Biochemist: The nanobody covers a surface of ribosome-binding factor A, from a Deltaproteobacteria bacterium, that runs from an early helix across strands and loops to a helix near the C-terminus.

The target sequence is: MHPYRRADRVAPLIQGEIARMLERGELHDPRLKKITITRVAMTDDLKLAKVYFSLIGVAAEVEEAKKGLASAKGLIKKSIGRNVYLRYVPEVEFHHDKGLEYSQRVDDLIKKIHEQDEHNPENK

The starting nanobody is: EVQLVESGGGQVETGGSLRLSCQASGSILYLFLTAWFRQRPGKEREFVATIIGAGGYKTYGSSVKGRFTISRDNAKSTVYLQMNSLKPEDTAVYYCYALKNNQDSWGQGTQVTVSS

In silico complex, binder last:
Amino acid sequence: MHPYRRADRVAPLIQGEIARMLERGELHDPRLKKITITRVAMTDDLKLAKVYFSLIGVAAEVEEAKKGLASAKGLIKKSIGRNVYLRYVPEVEFHHDKGLEYSQRVDDLIKKIHEQDEHNPENK
Amino acid sequence: EVQLVESGGGQVETGGSLRLSCQASGSILYLFLTAWFRQRPGKEREFVATIIGAGGYKTYGSSVKGRFTISRDNAKSTVYLQMNSLKPEDTAVYYCYALKNNQDSWGQGTQVTVSS
């Protein structure tokens, strides 16, 4: 990566801002509880941010997370405009990062997590 | 490649408390999850607790729920396991675990011994 491109310098700042919103609970949406922001890709004109996310979960949870992010887009753009000093607040698209592979041990852990979520209200 | 170093293990009497720490070599905010596992004598490694995603969603194994608390300090890249009301069956080597993209990473382990 050549960080002298403005898009490449800005993308990590947008990634960090969204991740901090999630960490601080600012997006008050239970569908977003398990997501990770894996990367951001910006157009060279800085008018579009493609935000990639992943989560440890099943396909249905991914679809619900997409809906939660779409619902939160306005709040996310507002926070970017406030905290990532840009001339224009970019448009934001959310894309699922599908390239994740897991070991068998991780697959077993994921299954145990889902099993406990179904029977454990403390995880709410 | 995330490097993990555990600390805080030791000996404690039944009913006591210990706090384990796990220092990560990089930011933990972008990890898919961090977790604690343990290996009791003669047993296979078993799940204890995990923190998932940027939002920090937590879940626990049934045998430790209500007694153990997982937490993290993202600014210090550190994950914690607060262990209260310890029992002899909690005696084990405790391992820190992290998952980032397609890579899992384990710490070296820290021994916890709970005496009668």
């Amino acid at each position: 990566m050549h960080p002298y491109r403005r898009a490449d310098r800005v993308a990590p700042l947008i990634q960090g801002e969204i991740a901090r919103m999630l960490e601080r609970g600012e997006l008050h949406d239970p569908r977003l509880k398990k997501i990770t922001i894996t990367r951001v890709a910006m157009t060279d004109d800085l008018k579009l941010a493609k935000v990639y996310f992943s989560l440890i979960g099943v396909a249905a949870e991914v679809e619900e997370a997409k809906k939660g992010l779409a619902s939160a887009k306005g709040l996310i753009k507002k926070s970017i405009g406030r905290n990532v000093y840009l001339r224009y607040v970019p448009e934001v698209e959310f894309h699922h990062d599908k390239g994740l592979e897991y070991s068998q041990r991780v697959d077993d852990l994921i299954k145990k997590i889902h099993e406990q979520d179904e029977h454990n209200p403390e995880n709410k | 490649e995330v490097q993990l170093v555990e600390s805080g293990g030791g000996q404690v009497e039944t009913g006591g408390s210990l706090r384990l720490s796990c220092q990560a070599s990089g930011s933990i905010l972008y990890l898919f999850l961090t977790a604690w596992f343990r290996q009791r004598p003669g047993k296979e490694r078993e799940f204890v607790a995990t923190i998932i995603g940027a939002g920090g969603y937590k879940t626990y194994g049934s045998s430790v729920k209500g007694r153990f608390t997982i937490s993290r300090d993202n600014a210090k890249s550190t994950v914690y396991l607060q262990m209260n009301s310890l029992k002899p069956e909690d005696t084990a080597v405790y391992y820190c675990y992290a998952l980032k993209n397609n890579q899992d990473s384990w710490g070296q382990g820290t021994q916890v011994t709970v005496s009668s």

How should I read the results?

Structural biologist: The structures and binding effects are all computed, and none is measured. Numbering is sequential along each chain, not an antibody scheme. Each round edits the parent, the best design so far.

Biochemist: Round 1 is Phe32Ile with Gly55Phe. In CDR1, Phe32 covers target Thr36, Thr38, Ser54, Ile56 and Leu100; in CDR2, Gly55 grazes target Leu22, Glu23, Lys33 and Ile35. Does the pair strengthen binding?

Structural biologist: No, predicted binding gets far weaker. No reliable bound arrangement emerges, so contacts cannot tell us which edit matters.

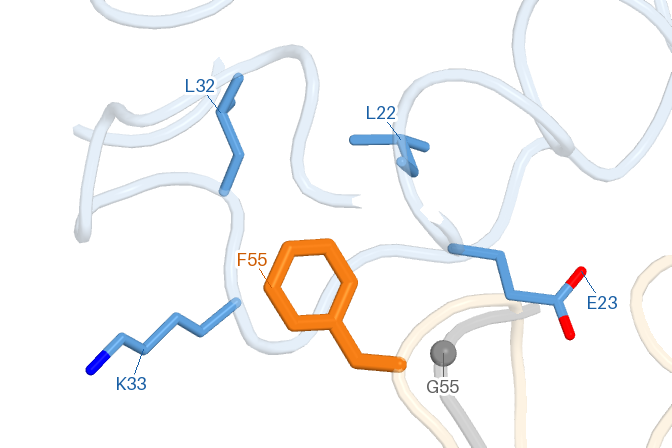
Gly55Phe, with the old residue gray and the new orange, near target Leu22, Glu23 and Lys33 in blue. Here and below, any dashes link polar atoms that lie close in one sampled model; the text counts only contacts that most of the models share.

Biochemist: CDR1's Leu29 lies against target Ala19, Arg20 and Glu23, and CDR3's Asp104 forms a salt bridge with target Arg105. How would Leu29Ser with Asp104Glu change engagement?

Structural biologist: It greatly weakens modelled engagement, leaving the placement uncertain. Serine may offer the helix too little nonpolar surface, while glutamate keeps the charge but shifts its position.

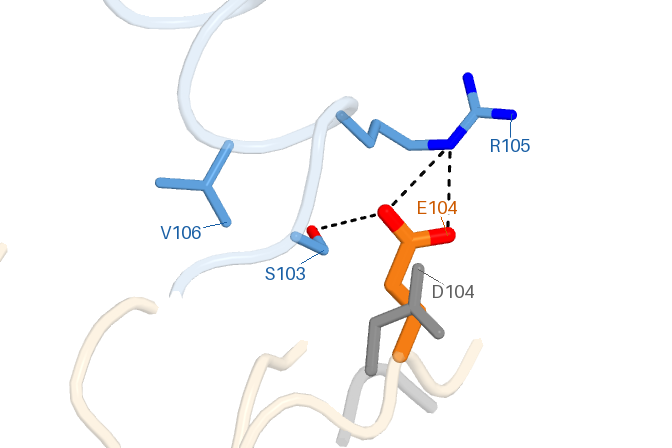
Asp104Glu beside target Ser103, Arg105 and Val106.

Biochemist: In CDR2, Tyr57 contacts target Lys33 and Lys34 and hydrogen-bonds to Asp117, while Thr59 meets target Ile113. Would Tyr57Gly with Thr59Lys strengthen the grip?

Structural biologist: No, the predicted grip is far weaker, with no dependable pose. Losing the ring against the lysines and adding positive charge nearby could both hurt.

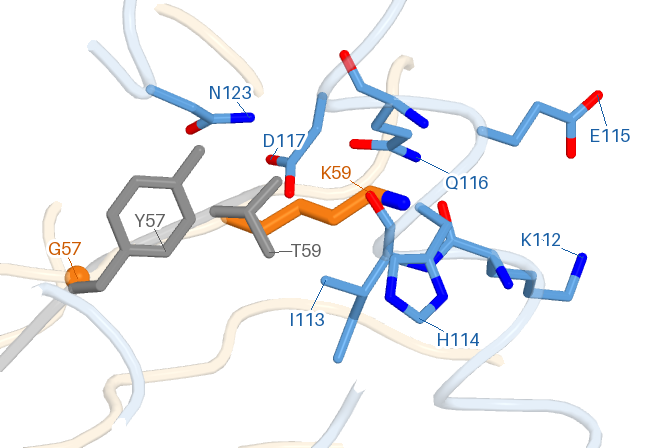
Thr59Lys and Tyr57Gly, overlaid on the parent's pose, near target Ile113 and Asp117.

Biochemist: Round 4 combines Phe32Ile and Tyr57Arg, replacing the rings on the target's strands and lysine pair. Should it bind worse than the parent?

Structural biologist: Yes, it is predicted to be far worse, without a trustworthy complex. Arginine might repel those lysines, though neither edit is isolated.

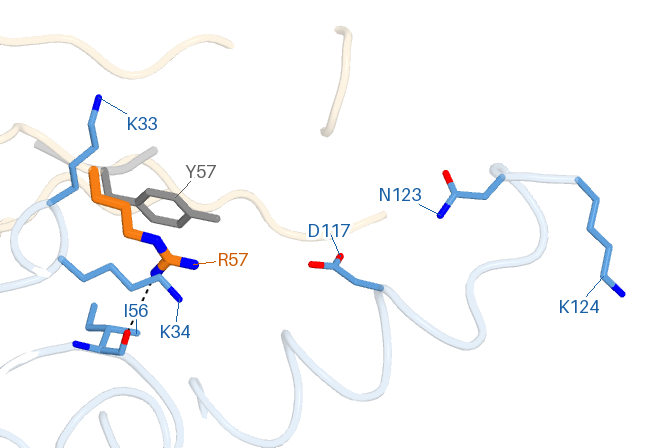
Tyr57Arg near target Lys33, Lys34 and Asp117.

Biochemist: Binder Tyr30 rests on target Gln15 and Ala19, and Phe32 still covers the strands. What is the impact of Tyr30Ile with Phe32Ile?

Structural biologist: Computed binding strength increases, and this becomes the parent. Ile30 keeps target Gln15, and Ile32 keeps target Ser54, Ile56 and Leu100. Binder Phe37, Thr50 and Leu99 gain target Val106, Leu109 and Leu100 respectively, while binder Asn102 loses target Glu101. The smaller side chains may let neighbouring hydrophobic surfaces settle together. The partner edits now look the likelier culprits in rounds 1 and 4.

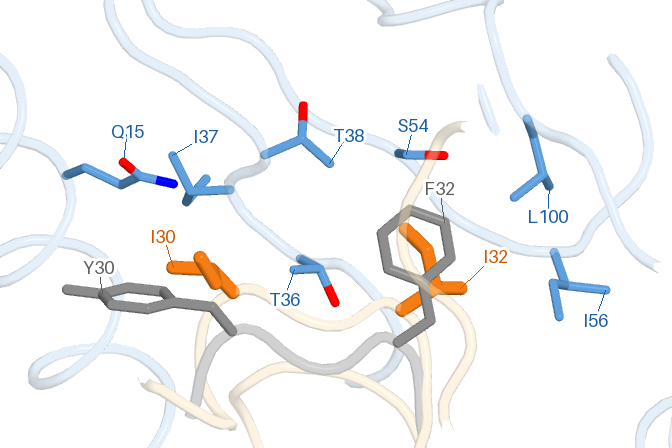
Phe32Ile and Tyr30Ile with target Gln15, Ser54, Ile56 and Leu100.

Biochemist: CDR2's Ala54 nestles against target Ala19 and Leu22, sharing a backbone hydrogen bond with target Ile35; neighbouring Gly55 makes little contact. With Ala54Thr and Gly55Leu, would binding get stronger?

Structural biologist: No, it is expected to weaken sharply, and no pose is convincing. Branched threonine may crowd the backbone pairing, although leucine could contribute.

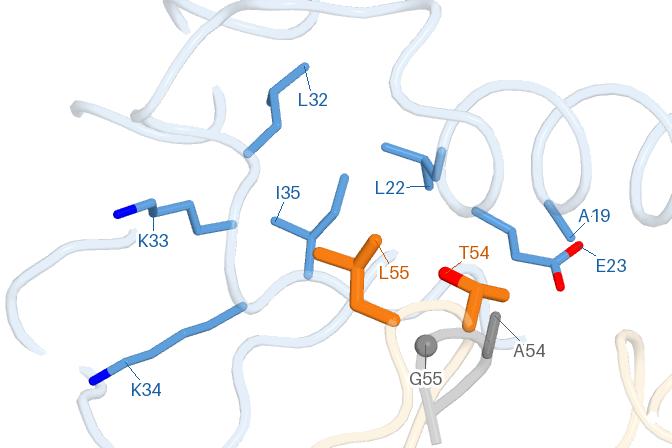
Ala54Thr and Gly55Leu near target Ala19, Leu22 and Ile35.

Biochemist: CDR2's Gly53 skims target Lys34, Ile35 and Thr36; CDR3's Leu99 sits against target Leu100 and Tyr102. Does Gly53Ala with Leu99Arg strengthen binding?

Structural biologist: No, predicted binding falls steeply, with no clear docking. Placing a charge in that hydrophobic patch is a plausible cause.

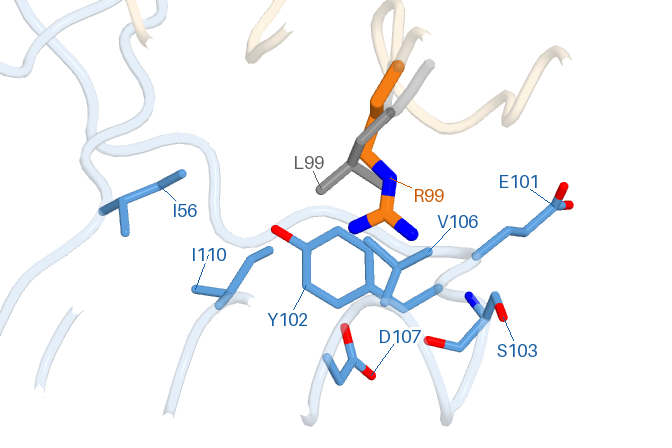
Leu99Arg near target Ile56, Tyr102 and Val106.

Biochemist: In this parent, Asp104 hydrogen-bonds to target Ser103's backbone and side chain. How would Asp104Asn, with Gly53Ala at that lightly touching position, change engagement?

Structural biologist: It weakens predicted engagement. Ala53 meets target Lys34 and Ile35, but Asn104 loses both bonds. Elsewhere, binder Asn102 gains a hydrogen bond, while binder Ile52, Leu99 and Asn101 lose contacts. Aspartate may be the better acceptor here. Since a pose survives with Ala53, Leu99Arg probably did more of the damage in round 7.

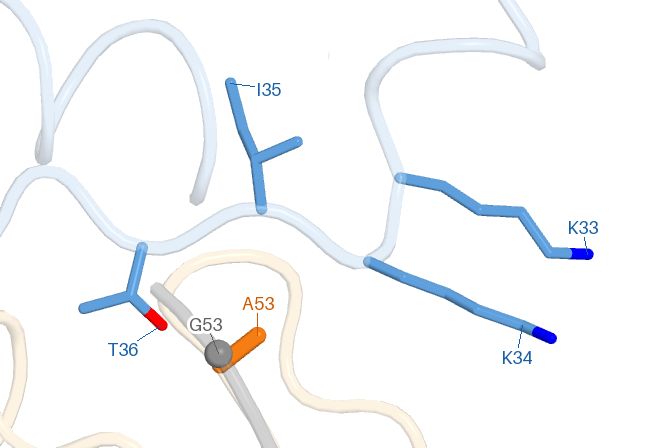
Gly53Ala beside target Lys34, Ile35 and Thr36.

Biochemist: Binder Leu29 touches target Ala19 and Glu23; Ile32 touches target Ser54, Ile56 and Leu100. Would Leu29Val with Ile32Arg tighten the grip?

Structural biologist: No, the modelled grip is much weaker and its geometry unresolved. Arginine probably suits that largely nonpolar patch poorly, and valine may fall short of the helix.

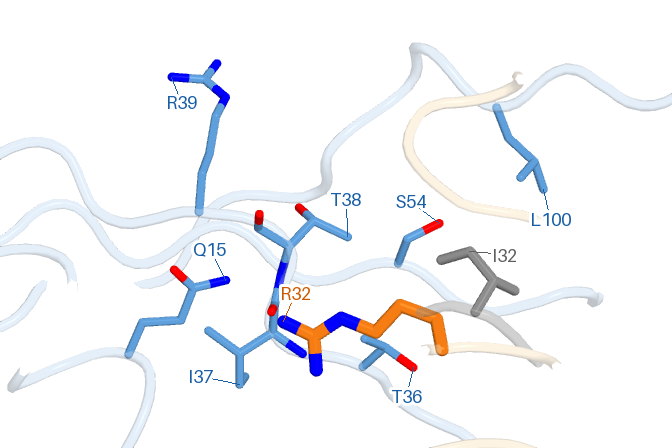
Ile32Arg, overlaid on the parent's pose, near target Thr38, Ser54 and Leu100.

Biochemist: Round 10 brings Ala35Trp and Asp104Thr. Binder Ala35 just brushes target Leu109, and Asp104 holds target Ser103. Should this bind worse than the parent?

Structural biologist: Yes, far worse by prediction, with no credible pose. Tryptophan may not fit, and threonine may not reproduce aspartate's hydrogen bonds.

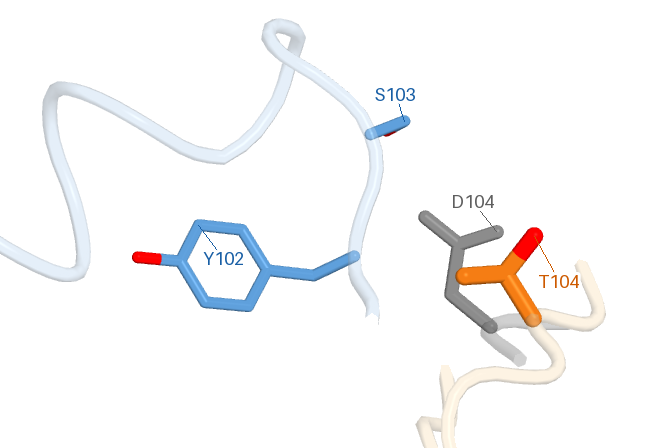
Asp104Thr, overlaid on the parent's pose, beside target Tyr102 and Ser103.

Biochemist: Binder Leu29 leans on the target's early helix, and CDR3's Tyr97 on target Val106. What do Leu29Asn and Tyr97Gln do to binding?

Structural biologist: Computed strength drops greatly, and the nanobody cannot be placed reliably. Both edits swap packing surface for polar amides, which may be costly to bury.

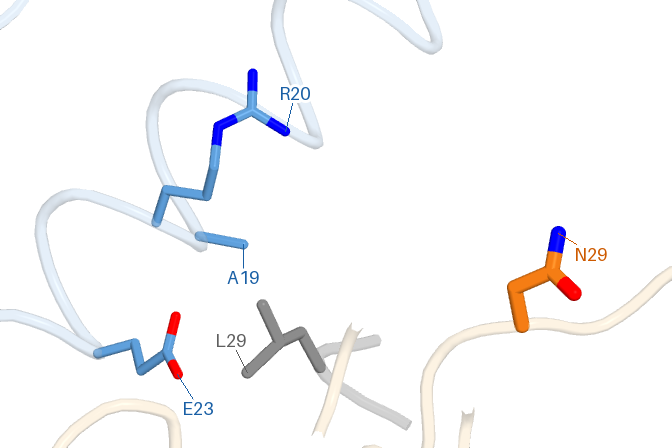
Leu29Asn, overlaid on the parent's pose, near target Ala19, Arg20 and Glu23.

Biochemist: Binder Tyr57 lies along target Lys33 and Lys34, now hydrogen-bonding to Asn123; Asp104 still holds target Ser103. With Tyr57Phe and Asp104Glu, would binding get stronger?

Structural biologist: No, it is predicted to weaken severely, with no settled pose. Both edits are conservative, so the tyrosine hydroxyl, aspartate's shorter reach, or both may matter.

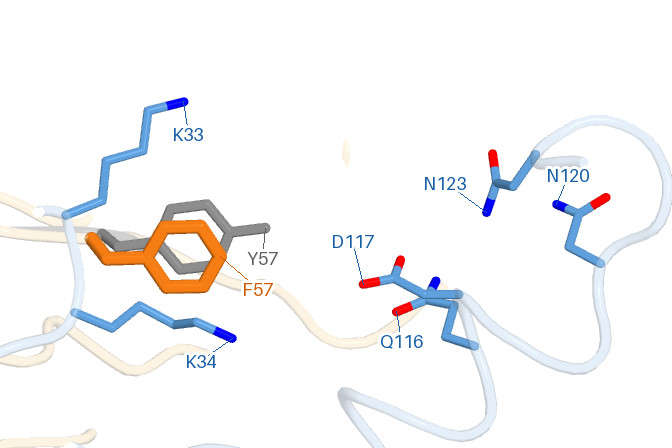
Tyr57Phe near target Lys33, Lys34 and Asn123.

Biochemist: Round 13 changes the tyrosines facing the target's lysine pair and Val106. Does Tyr57Asp with Tyr97Phe strengthen binding?

Structural biologist: No, modelled binding is far weaker and the arrangement uncertain. A negative charge may be no substitute for a ring along the lysines, though Tyr97's lost hydroxyl could also count.

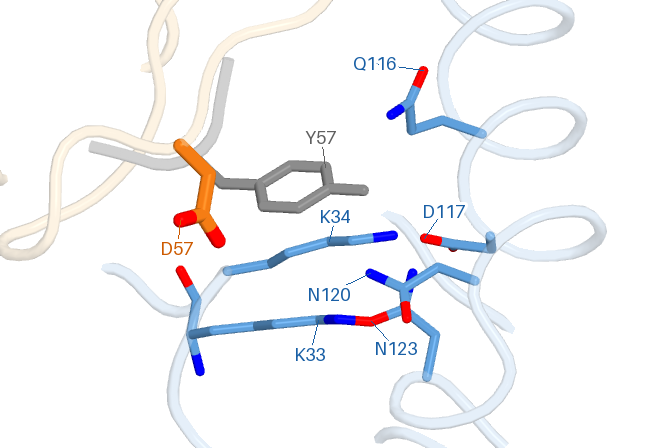
Tyr57Asp, overlaid on the parent's pose, near target Lys33, Lys34 and Asp117.

Biochemist: CDR1's Leu31 makes a backbone hydrogen bond to target Thr36, and Gly55 scarcely reaches the target. How would Leu31Phe with Gly55Tyr change engagement?

Structural biologist: Predicted engagement weakens. Phe31 keeps the bond and Tyr55 meets target Lys33, but binder Phe37, Leu99 and Asn101 lose target Val106, Leu100 and Thr38 respectively. The added rings may shift the nanobody off those contacts.

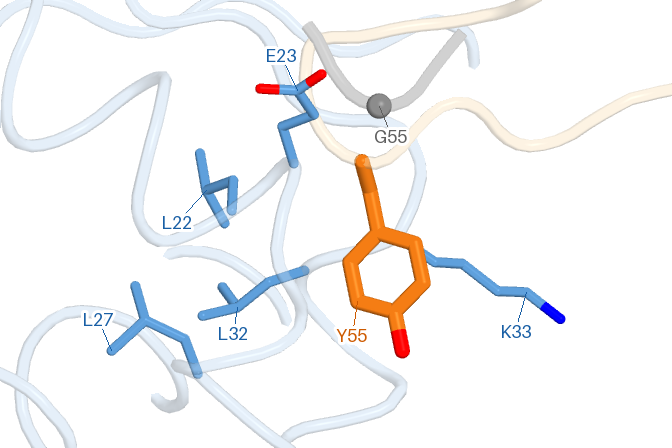
Gly55Tyr near target Leu22, Leu27 and Lys33.

Biochemist: Binder Ala54 tucks against target Ala19, Leu22 and Ile35, and Leu99 against target Leu100 and Tyr102. Would Ala54Met with Leu99Gln strengthen the grip?

Structural biologist: No, the expected grip is far weaker, with no reliable complex. Methionine may overfill a tight space, while glutamine makes a hydrophobic contact polar.

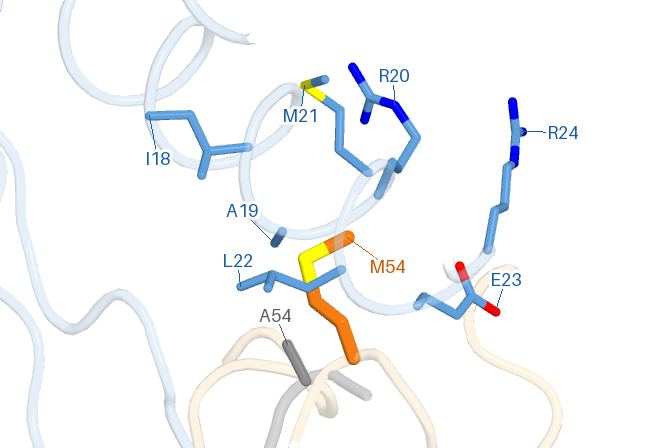
Ala54Met, overlaid on the parent's pose, near target Ala19, Leu22 and Glu23.

Biochemist: Next come Gly55Asn, at the glycine grazing target Leu22 and Lys33, and Tyr97Gly, at the ring on target Val106. Should this bind worse than the parent?

Structural biologist: Yes, it is predicted to be far worse. Asn55 settles against target Leu22 and Lys33, but Gly97 makes no lasting contact. Target Val106 gains binder Leu99 and Asp104 while losing Phe37, and binder Asn101 loses target Thr38 and Asp97. Removing the ring may rearrange CDR3 unfavorably.

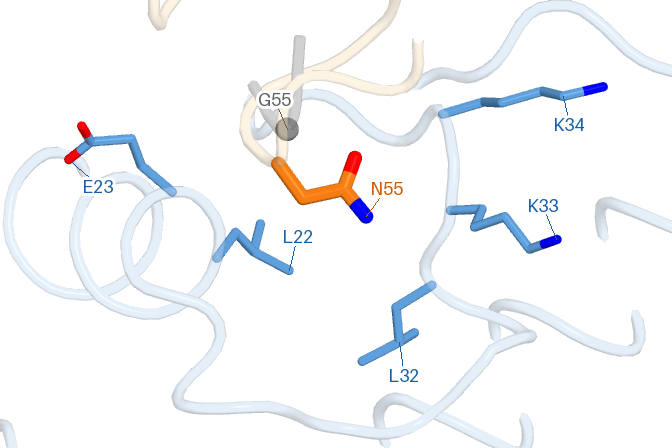
Gly55Asn near target Leu22, Glu23 and Lys33.

Biochemist: Binder Gly53 lightly touches target Lys34 through Thr36, and Tyr97 covers target Val106. What is the impact of Gly53His with Tyr97Ser?

Structural biologist: Computed binding decreases greatly, without a dependable pose. Histidine could crowd the strand, and serine probably cannot replace the ring's packing.

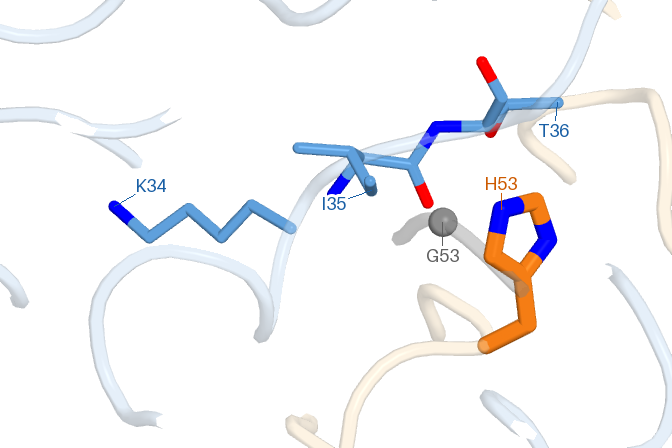
Gly53His, overlaid on the parent's pose, beside target Lys34, Ile35 and Thr36.

Biochemist: CDR2's Ile52 contacts target Lys34 and Ile113, while Gly55 only brushes the surface around target Leu22 and Lys33. With Ile52Gln and Gly55Arg, would binding get stronger?

Structural biologist: Yes, predicted binding gets stronger, and both edits are kept. Gln52 contacts target Lys34 and Ile56, hydrogen-bonding to the latter's backbone. Arg55 lies along target Leu22 and Lys33 and bonds to the backbone of target Leu27 and Asp29. Binder Ile32 gains target Thr36 and Thr38, although binder Leu33 loses target Leu109 and Ala54 loses target Ala19. Flexible donors reaching backbone carbonyls probably explain the gain, but neither edit can be credited alone.

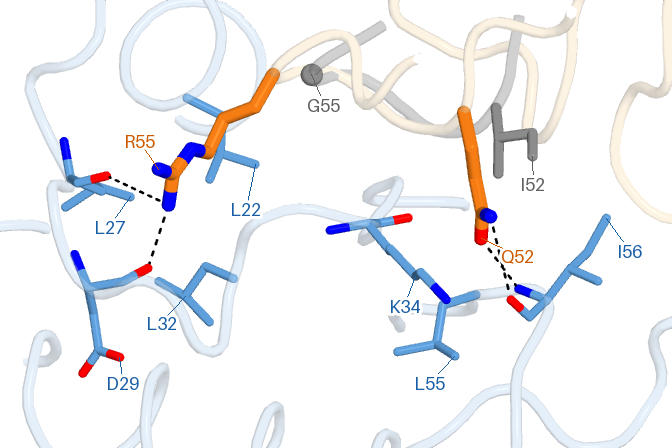
Gly55Arg and Ile52Gln with target Leu22, Leu27, Asp29, Lys34 and Ile56.

Biochemist: Which design is best overall?

Structural biologist: The one carrying Tyr30Ile, Phe32Ile, Ile52Gln and Gly55Arg. Its interface is confidently modelled, and it is predicted to bind far better than the start.

Its sequence is: EVQLVESGGGQVETGGSLRLSCQASGSILILILTAWFRQRPGKEREFVATIQGARGYKTYGSSVKGRFTISRDNAKSTVYLQMNSLKPEDTAVYYCYALKNNQDSWGQGTQVTVSS

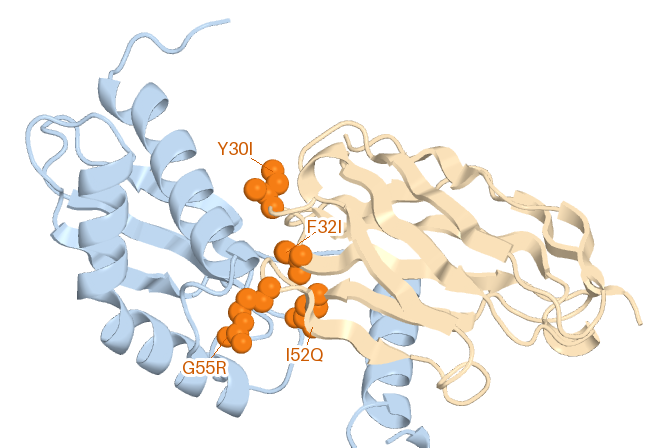
The whole final complex, with the target pale blue, the binder pale orange and side chains that differ from the start as orange spheres.

Biochemist: What does this target want from a binder?

Structural biologist: The predictions favor aliphatic packing from CDR1: Leu29 and Ile30 on the early helix, and Ile32 across the strands and target Leu100. They also favor hydrogen bonds to the target's backbone from CDR2, through a small Ala54 paired with target Ile35 and the longer donors Gln52 and Arg55. Binder Leu31 and Asn74 add bonds to target Thr36 and Glu23. Tyr57 belongs along the target's lysines, while binder Phe37, Tyr97 and Leu99 cover target Leu109, Val106 and Tyr102.

They disfavor charge at binder positions 32 and 99, polar residues at 29, and added bulk at 35, 53 and 54. Every variant replacing binder Tyr57, Tyr97 or Asp104 fares worse, as does every one with a ring or leucine at 55. Because the edits come in pairs, these preferences for single positions remain inferences.